# Edits to a minibinder directed at a GrpB family protein

The starting design was a 70-residue minibinder that could not be placed reliably on its target, a GrpB family protein. All structures and binding outcomes described here were computed, and none was tested by experiment.

Target sequence: MKPPIVLTPYDPIWTDLFERERTALQRADIGWFRAIHHVGSTSIPGIAAKPIIDILVGLRCDDDGRACVEAMHQLGYEYRGDGGIPGRHYYRKGTPHTHHVHMWVESHPEYGRHLRFRDYLRSHPEEARAYEALKRELAERFVSDTLSYSQAKDEFCQRIDELARRQA

Starting binder sequence: GERLEIEEESDDDFDVNEALMKVIKQFAKQNGGLDADKLYYELKEKFGFNPMFLSLKDLEKIVEYLNKLN

Computed backbone of the complex, before any changes:
């Protein structure tokens, strides 16, 4: 039986958890990382989310995403290669997952998309609340069905991506 | 070539993007060692998907398409 989808009310500790992880990444860095950002739903104050800390890392160059594998393992991460998205270096920590790290060279379109999505929702509280309301409705409808839950969010997220792209 | 199938992972590990890339790599291997990343971008253009919002329905359509070519 699959575990239920659980949305946790916004918890300011998520920012602290991110900052602790940012510090750990910075201490491990020997010249690989240009930037380390909190992204995803836990980075948007005031809205409920699955309590997974999503981290965006800007790489100096693409090769560094793999070159850092031993340092990331020492921090408890599993390397997933690109995770199925070419150009990404993807790391996951925890069982169940507590952190996801997405690494891109800063010129890759997905690097900017992560930031624009976050920044748009941070600056548009009514859209952030609409996103939260949608997620709550979908979690009730698709109790243990993560794939259907994610699919049903698609139209909303695509609209936000488009609005954020136009504003940038 | 062998029929391409969507392999299931445990509940916490299933990822539509990982599943798609596994199928793409299998197809590429069966078809003379094609470049899997190049094939990924060709499929992305053909089907118009955004990887951050890739659905299981999209994955199923792509796998069906590749099976017709296989």
């Amino acid at each position: 039986m699959k575990p239920p989808i659980v949305l946790t009310p916004y918890d300011p500790i998520w920012t602290d958890l991110f900052e602790r992880e940012r510090t750990a990444l910075q201490r491990a860095d020997i010249g690989w990382f240009r930037a380390i950002h909190h992204v995803g739903s836990t980075s948007i104050p005031g809205i409920a989310a699955k309590p997974i800390i999503d981290i965006l890392v800007g790489l100096r160059c693409d090769d560094d995403g793999r070159a850092c594998v031993e340092a990331m393992h020492q921090l408890g991460y599993e390397y997933r290669g690109d995770g199925g998205i070419p150009g990404r270096h993807y790391y996951r920590k925890g069982t169940p997952h507590t952190h996801h790290v997405h690494m891109w060279v800063e010129s890759h379109p997905e690097y900017g998309r992560h930031l624009r999505f976050r920044d748009y929702l941070r600056s548009h509280p009514e859209e952030a609340r609409a996103y939260e309301a949608l997620k709550r409705e979908l979690a009730e409808r698709f109790v243990s069905d993560t794939l259907s839950y994610s699919q049903a969010k698609d139209e909303f997220c695509q609209r936000i991506d488009e609005l954020a792209r136009r504003q940038a | 070539g062998e029929r391409l199938e969507i392999e299931e992972e445990s509940d916490d590990d299933f990822d539509v993007n990982e599943a798609l890339m596994k199928v793409i790599k299998q197809f590429a291997k069966q078809n003379g060692g094609l470049d899997a990343d190049k094939l990924y971008y060709e499929l992305k253009e053909k089907f118009g998907f955004n990887p951050m919002f890739l659905s299981l329905k999209d994955l199923e359509k792509i796998v069906e398409y590749l099976n017709k070519l296989n």

Each mutant was made from the best design so far and compared with it. Edited residues always belong to the binder.

1. Asp11Ile left predicted binding essentially unchanged. The edit replaced an acidic loop residue with a branched hydrophobic one, but the binder's position was uncertain with either, so no contacts could be assigned. The starting design was retained.

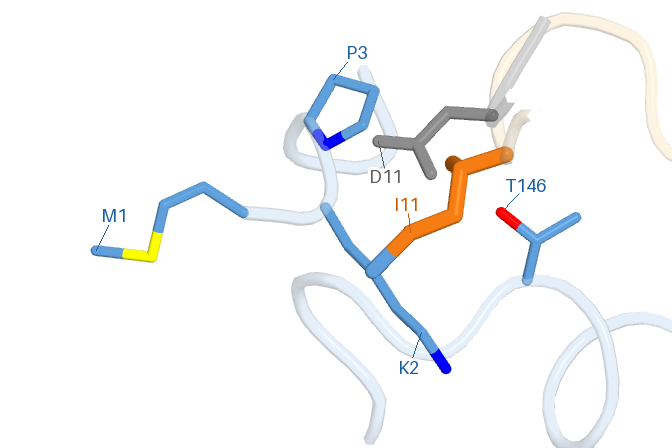
Asp11Ile with target Met1, Lys2, Pro3 and Thr146; in close-ups the old side chain is gray, the new one orange and target residues blue. Only one of the repeated predictions is pictured each time, with dashes for its possible hydrogen bonds; some don't hold up in repeat predictions, and the text doesn't count them.

2. Tyr40Ser/Phe53Tyr was predicted to impair binding and was discarded. Helix 2 lost an aromatic ring at position 40, and the ring at loop position 53 gained a hydroxyl. Neither design had a dependable placement, so contacts could not explain the decline.

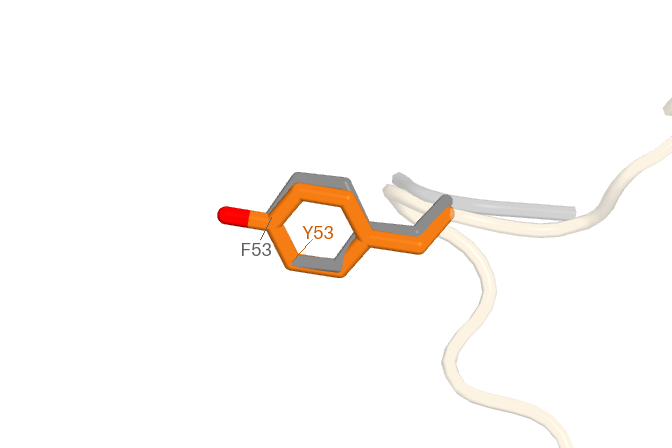
Phe53Tyr, with the old binder superimposed on the new pose and no target residue near enough to draw.

3. Glu18Trp/Met21Arg came out behind in the prediction and was not kept. In helix 1, a carboxylate gave way to a bulky indole, and a flexible hydrophobic side chain to a positive charge. The binding mode remained unresolved, and neither edit could be singled out.

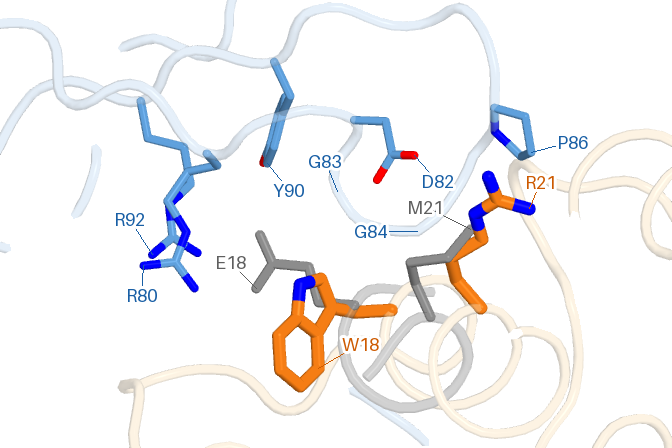
Glu18Trp/Met21Arg with target Arg80, Asp82, Gly83, Gly84, Pro86, Tyr90 and Arg92.

4. With Tyr41Leu/Ser55Asn, predicted binding was reduced. The edits exchanged an aromatic side chain for an aliphatic one in helix 2, and a loop hydroxyl for a larger amide. There was again no trustworthy interface to interpret, and the starting design stood.

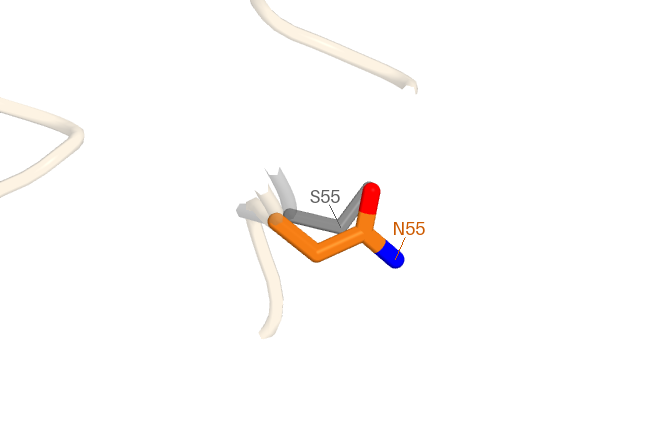
Ser55Asn, with the old binder overlaid on the new pose and no target residue within drawing range.

5. Phe53Tyr alone was predicted to be neutral and was not adopted. This mutant could be placed, with its loop tyrosine against target Asp154, Cys157 and Gln158, all in a helix. The result suggested that the decline in mutant 2 came from Tyr40Ser, alone or in combination, rather than from the added hydroxyl by itself.

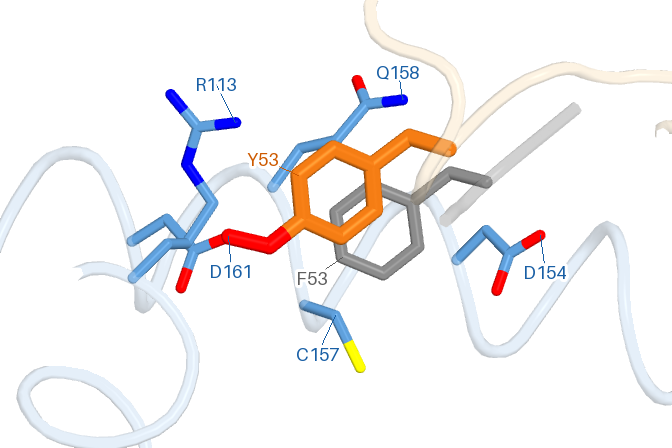
Phe53Tyr with target Arg113, Asp154, Cys157, Gln158 and Asp161.

6. Asp12Tyr/Phe53Ile was predicted to be deleterious and was set aside. One loop position traded a negative charge for an aromatic ring, while the other traded its ring for a branched aliphatic group. Without a settled pose, the cause remained unknown.

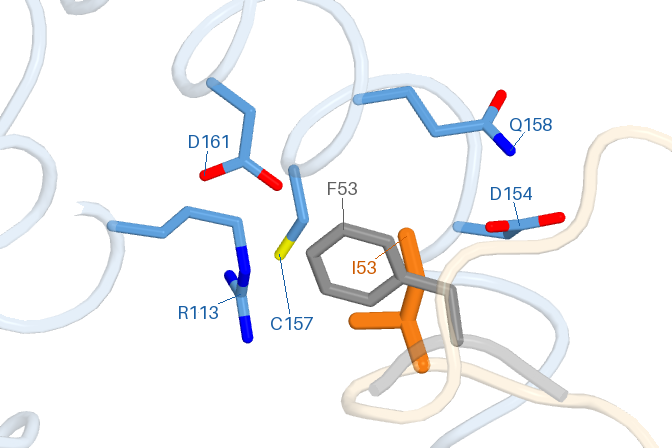
Phe53Ile with target Arg113, Asp154, Cys157, Gln158 and Asp161.

7. Glu8Tyr/Lys57Tyr was predicted to boost binding greatly and became the best design so far. The binder now had a defined position, in which Tyr57 of helix 3 rested against target Leu147 and Gln151. An uncharged side chain plausibly suited this leucine and glutamine surface better than lysine did. The binder's loop residue Tyr8 made no consistent contact with the target, although an indirect contribution could not be excluded.

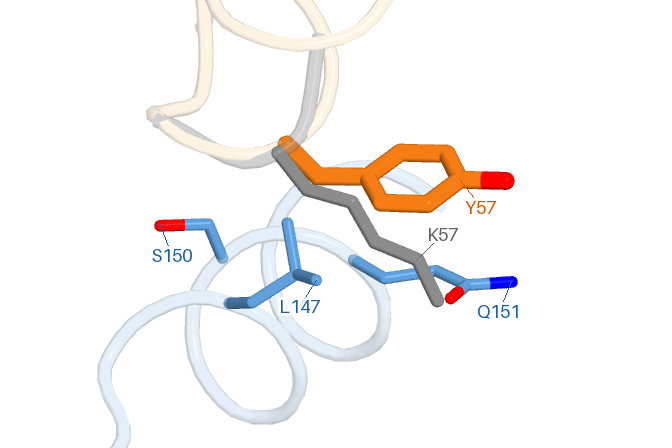
Lys57Tyr with target Leu147, Ser150 and Gln151, the old binder superimposed on the new pose.

8. Asp58Lys improved predicted binding and was carried forward. In helix 3, Asp58 had held a negative charge close to that of target Asp154. The lysine made only glancing contact with target Asp154 and Gln158, so the gain probably came from replacing repulsion with a complementary charge more than from added packing.

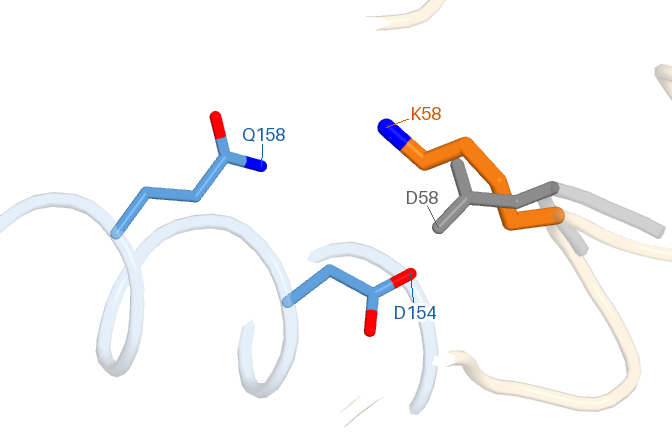
Asp58Lys with target Asp154 and Gln158.

9. Ser10Glu/Asn50Ile came out ahead in the prediction, and both loop edits were kept. Position 10 had no lasting target contact before or after. The binder's Asn50 had hydrogen-bonded to target Arg113 and Asp161 and leaned on the arginine; isoleucine gave up those bonds and nestled against target Arg113, Gln158 and Asp161. Exposed hydrogen bonds compete with water, so covering the carbon portions of these side chains may have been worth more, though neither edit was isolated. Elsewhere, binder Tyr57 lost contact with target Leu147.

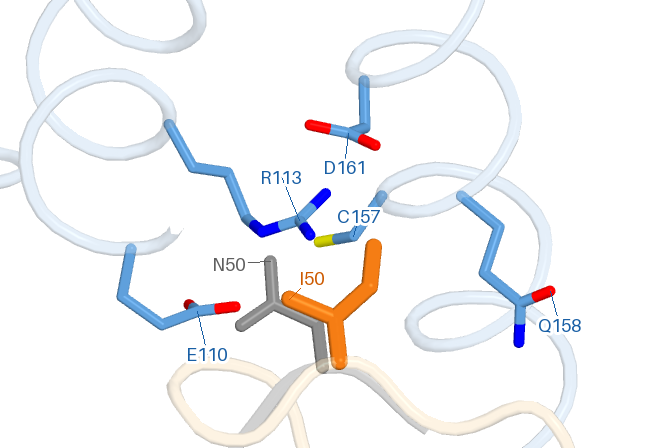
Asn50Ile with target Glu110, Arg113, Cys157, Gln158 and Asp161.

10. Tyr57Lys was predicted to diminish binding, and tyrosine was retained. Tyr57 had made a backbone hydrogen bond with target Ser150 and lain against target Gln151, whereas the restored lysine held no stable contact. New contacts of binder Tyr41 with target His108 and binder Ile50 with target Cys157 did not compensate. This reversion supported a role for position 57 in mutant 7, although the loss was smaller than that earlier gain.

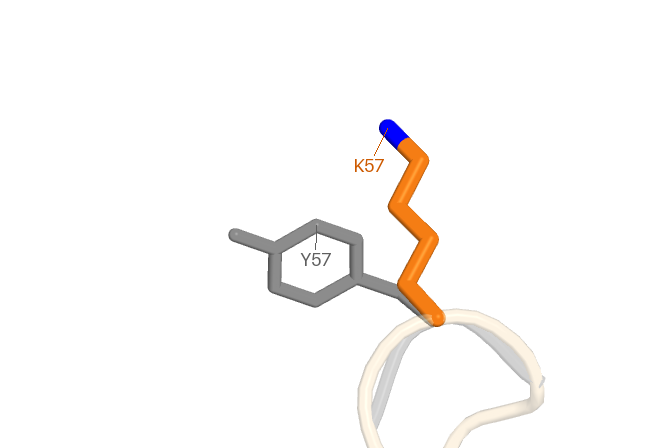
Tyr57Lys, with the old binder laid over the new pose and no target residue close enough to show.

11. Predicted binding was sharply reduced by Tyr40Val/Ile50Gln, which was rejected. Tyr40 in helix 2 had rested on target Pro86, and Ile50 on target Arg113, Gln158 and Asp161. After the edits, the binder could no longer be positioned reliably. Shortening one side chain and making the other polar may have weakened separate parts of the interface at once, but their shares could not be determined.

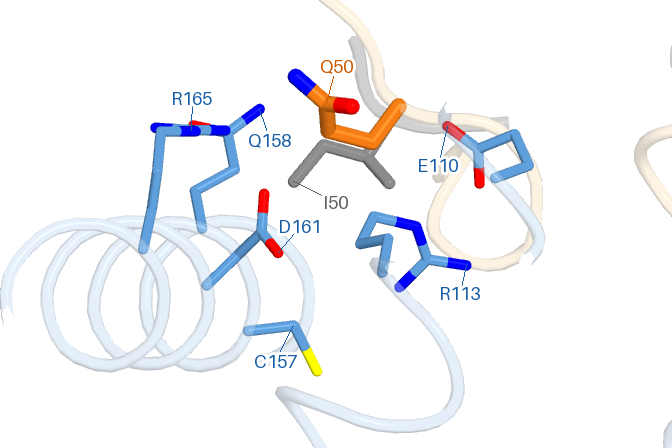
Ile50Gln with target Glu110, Arg113, Cys157, Gln158, Asp161 and Arg165.

12. Met21Phe/Met52Arg was predicted to impair binding and was not carried forward. In helix 1, phenylalanine preserved the contacts of Met21 with target Gly84 and Pro86. The binder's loop residue Met52 had touched target His102 and His114; arginine stayed against His114 and hydrogen-bonded to it, but lost His102. That loss, together with the cost of partly burying a charge, made Met52Arg the likelier cause, though it was not tested alone.

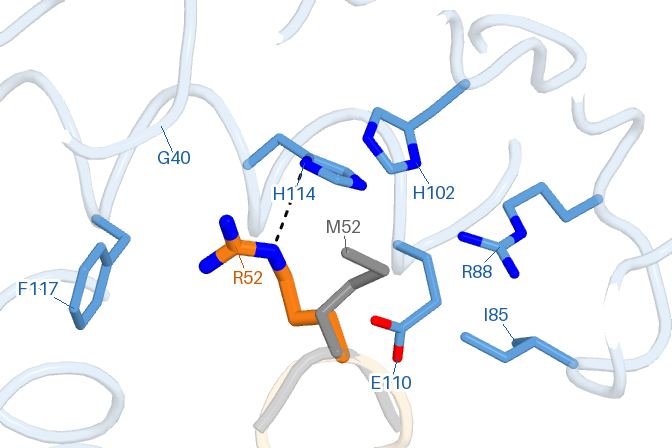
Met52Arg with target residues including Ile85, Arg88, His102, Glu110, His114 and Phe117.

13. Tyr57His came out about level in the prediction, so the best design so far was unchanged. Histidine kept the contact with target Gln151 but not the backbone hydrogen bond with target Ser150. A smaller ring apparently sufficed at this helix 3 position, and the hydrogen bond seemed dispensable.

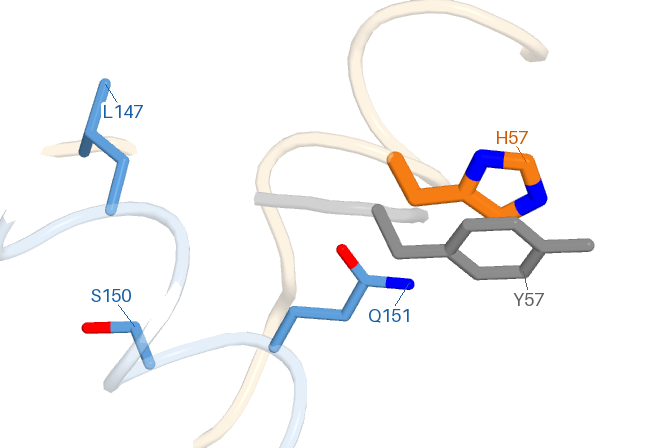
Tyr57His with target Leu147, Ser150 and Gln151.

14. Tyr41Met was predicted to be neutral and was not kept. Methionine did not maintain the contact that this helix 2 tyrosine had made with target Pro86, and binder Ile50 lost its contact with target Gln158. Neither contact appeared essential, perhaps because other binder residues also bordered those parts of the target.

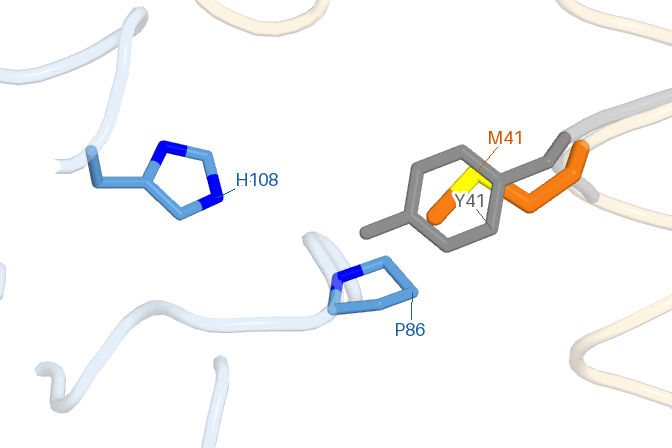
Tyr41Met with target Pro86 and His108.

15. Asn17Gly/Tyr41Leu reduced predicted binding and was discarded. Asn17 in helix 1 had fitted against target Gly84 and Ile85, whereas glycine only grazed target Gly83 and Gly84. Leu41 lost the contact with target Pro86, but the same loss had been tolerated in mutant 14. This pointed tentatively to Asn17Gly, which removed a contacting side chain and introduced a residue that tends to destabilize helices.

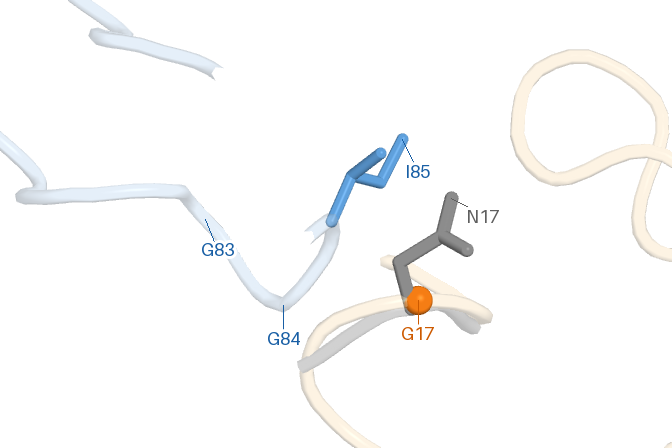
Asn17Gly with target Gly83, Gly84 and Ile85.

16. With Ile50Ala, predicted binding was about the same, and isoleucine was retained. Alanine still touched target Arg113 but no longer reached Gln158 or Asp161. Binder Met52 gained contact with target Phe117 and binder Phe53 with target Arg113, while binder Asn17 lost target Gly84. The bulk of isoleucine thus seemed unnecessary, possibly because its loop neighbors compensated.

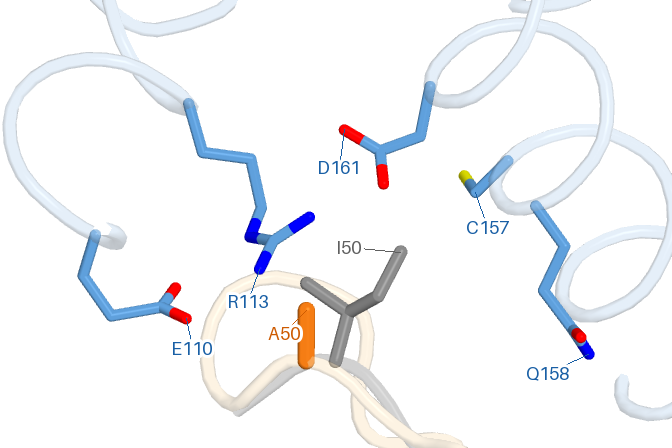
Ile50Ala with target Glu110, Arg113, Cys157, Gln158 and Asp161.

17. Asp37Glu/Tyr57Ser had no appreciable effect on predicted binding and was not adopted. In helix 2, the longer acid met target Pro86 as aspartate had. Ser57 lost the tyrosine's contact with target Gln151, but touched target Leu147 and hydrogen-bonded to target Ser150. Taken with mutants 10 and 13, this suggested that position 57 accepted uncharged, hydrogen-bonding side chains of quite different sizes and did not require a ring.

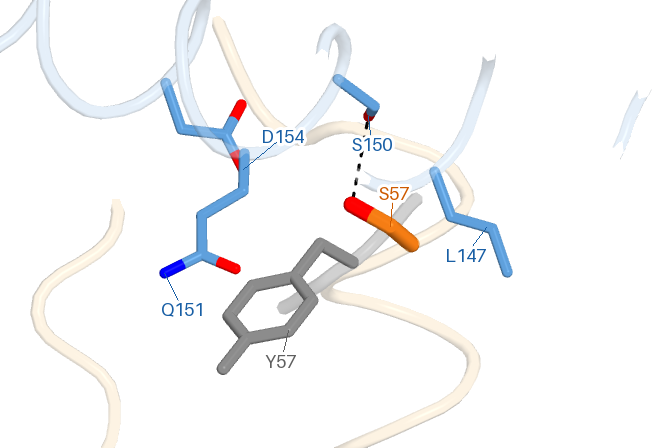
Tyr57Ser with target Leu147, Ser150, Gln151 and Asp154.

18. Pro51Tyr/Met52Arg was predicted to be strongly deleterious and was rejected. Tyr51 kept the proline's contacts with target Ile85 and Glu110 and added target Trp104. Arg52 hydrogen-bonded to target His114 and the backbone of target Arg113, but again lost target His102. These contacts did not readily explain so large a decline. Removing proline may have loosened the binder loop, compounding any penalty from the arginine shared with mutant 12.

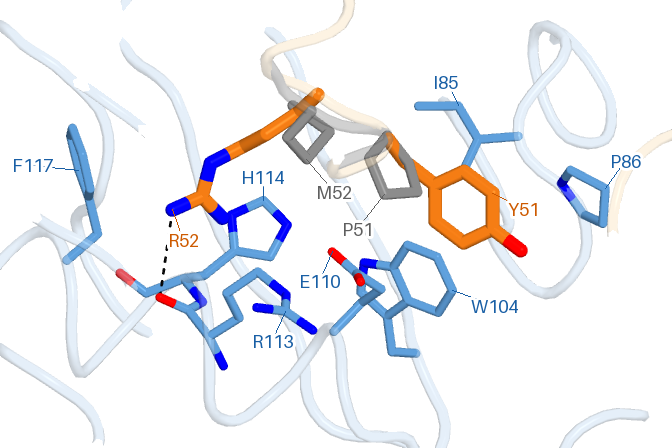
Pro51Tyr/Met52Arg with target Ile85, Pro86, Trp104, Glu110, Arg113, His114 and Phe117.

19. Tyr41Lys/Ile50Asn came out far behind in the prediction and was not kept. Lys41 lost the contact with target Pro86, and Asn50 replaced the isoleucine's packing with a hydrogen bond to target Asp161. Binder Pro51 lost target Glu110, although binder Phe53 gained target Arg113 and binder Tyr57 regained target Leu147. The result agreed with mutants 9 and 11 in suggesting that an amide was unfavorable at position 50, but the new charge at position 41 may also have contributed.

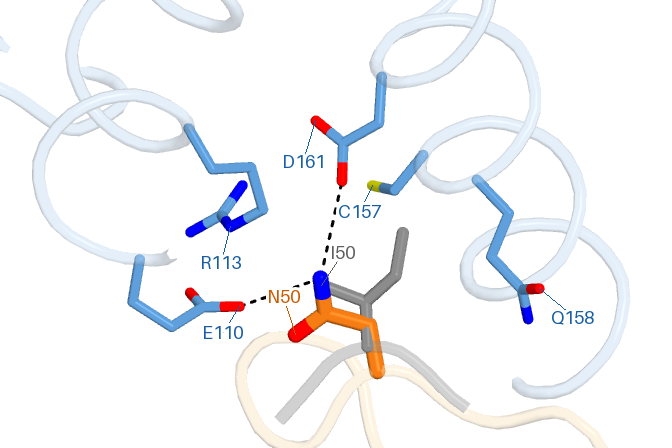
Ile50Asn with target Glu110, Arg113, Cys157, Gln158 and Asp161.

The best design overall was mutant 9, which carried Glu8Tyr/Ser10Glu/Asn50Ile/Lys57Tyr/Asp58Lys. Its predicted binding was greatly improved over the start, and its interface was modelled with confidence.

Final binder sequence: GERLEIEYEEDDDFDVNEALMKVIKQFAKQNGGLDADKLYYELKEKFGFIPMFLSLYKLEKIVEYLNKLN

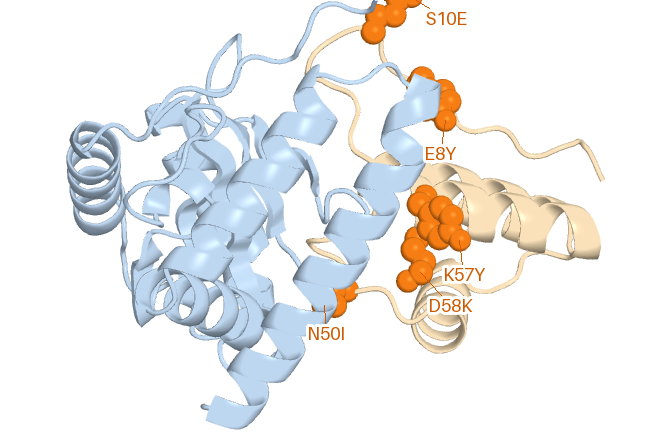
The final complex, with the target pale blue, the binder pale orange and side chains that differ from the start as orange spheres.

The predictions favored a binder that engaged three parts of this target. Along the target helix from Leu147 to Gln158, single edits gave the clearest guidance: lysine rather than aspartate at binder position 58, which formed a salt bridge with target Asp154 in the final model, and an uncharged residue rather than lysine at 57. Tyrosine and histidine served similarly there, as did serine in a double mutant. Binder Gly48, Ser55 and Glu60 also contacted this helix.

Around target His102, Arg113, His114 and Phe117, the predictions favored a nonpolar binder loop, with isoleucine or alanine at 50, followed by Pro51, Met52 and Phe53. Amides at 50, tyrosine at 51 and arginine at 52 accompanied poorer predicted binding despite the hydrogen bonds or extra contacts that some offered, although all of that evidence came from paired edits.

At the target loop from Gly83 to Pro86, the favored design presented Asn17, Met21, Asp37, Tyr40 and Tyr41, while its Glu18 formed a salt bridge with target Arg80. Glutamate at binder position 37 and methionine at 41 were tolerated. The predictions disfavored mutants with smaller residues at 17 or 40, or with leucine or lysine at 41, again only in combination with other edits.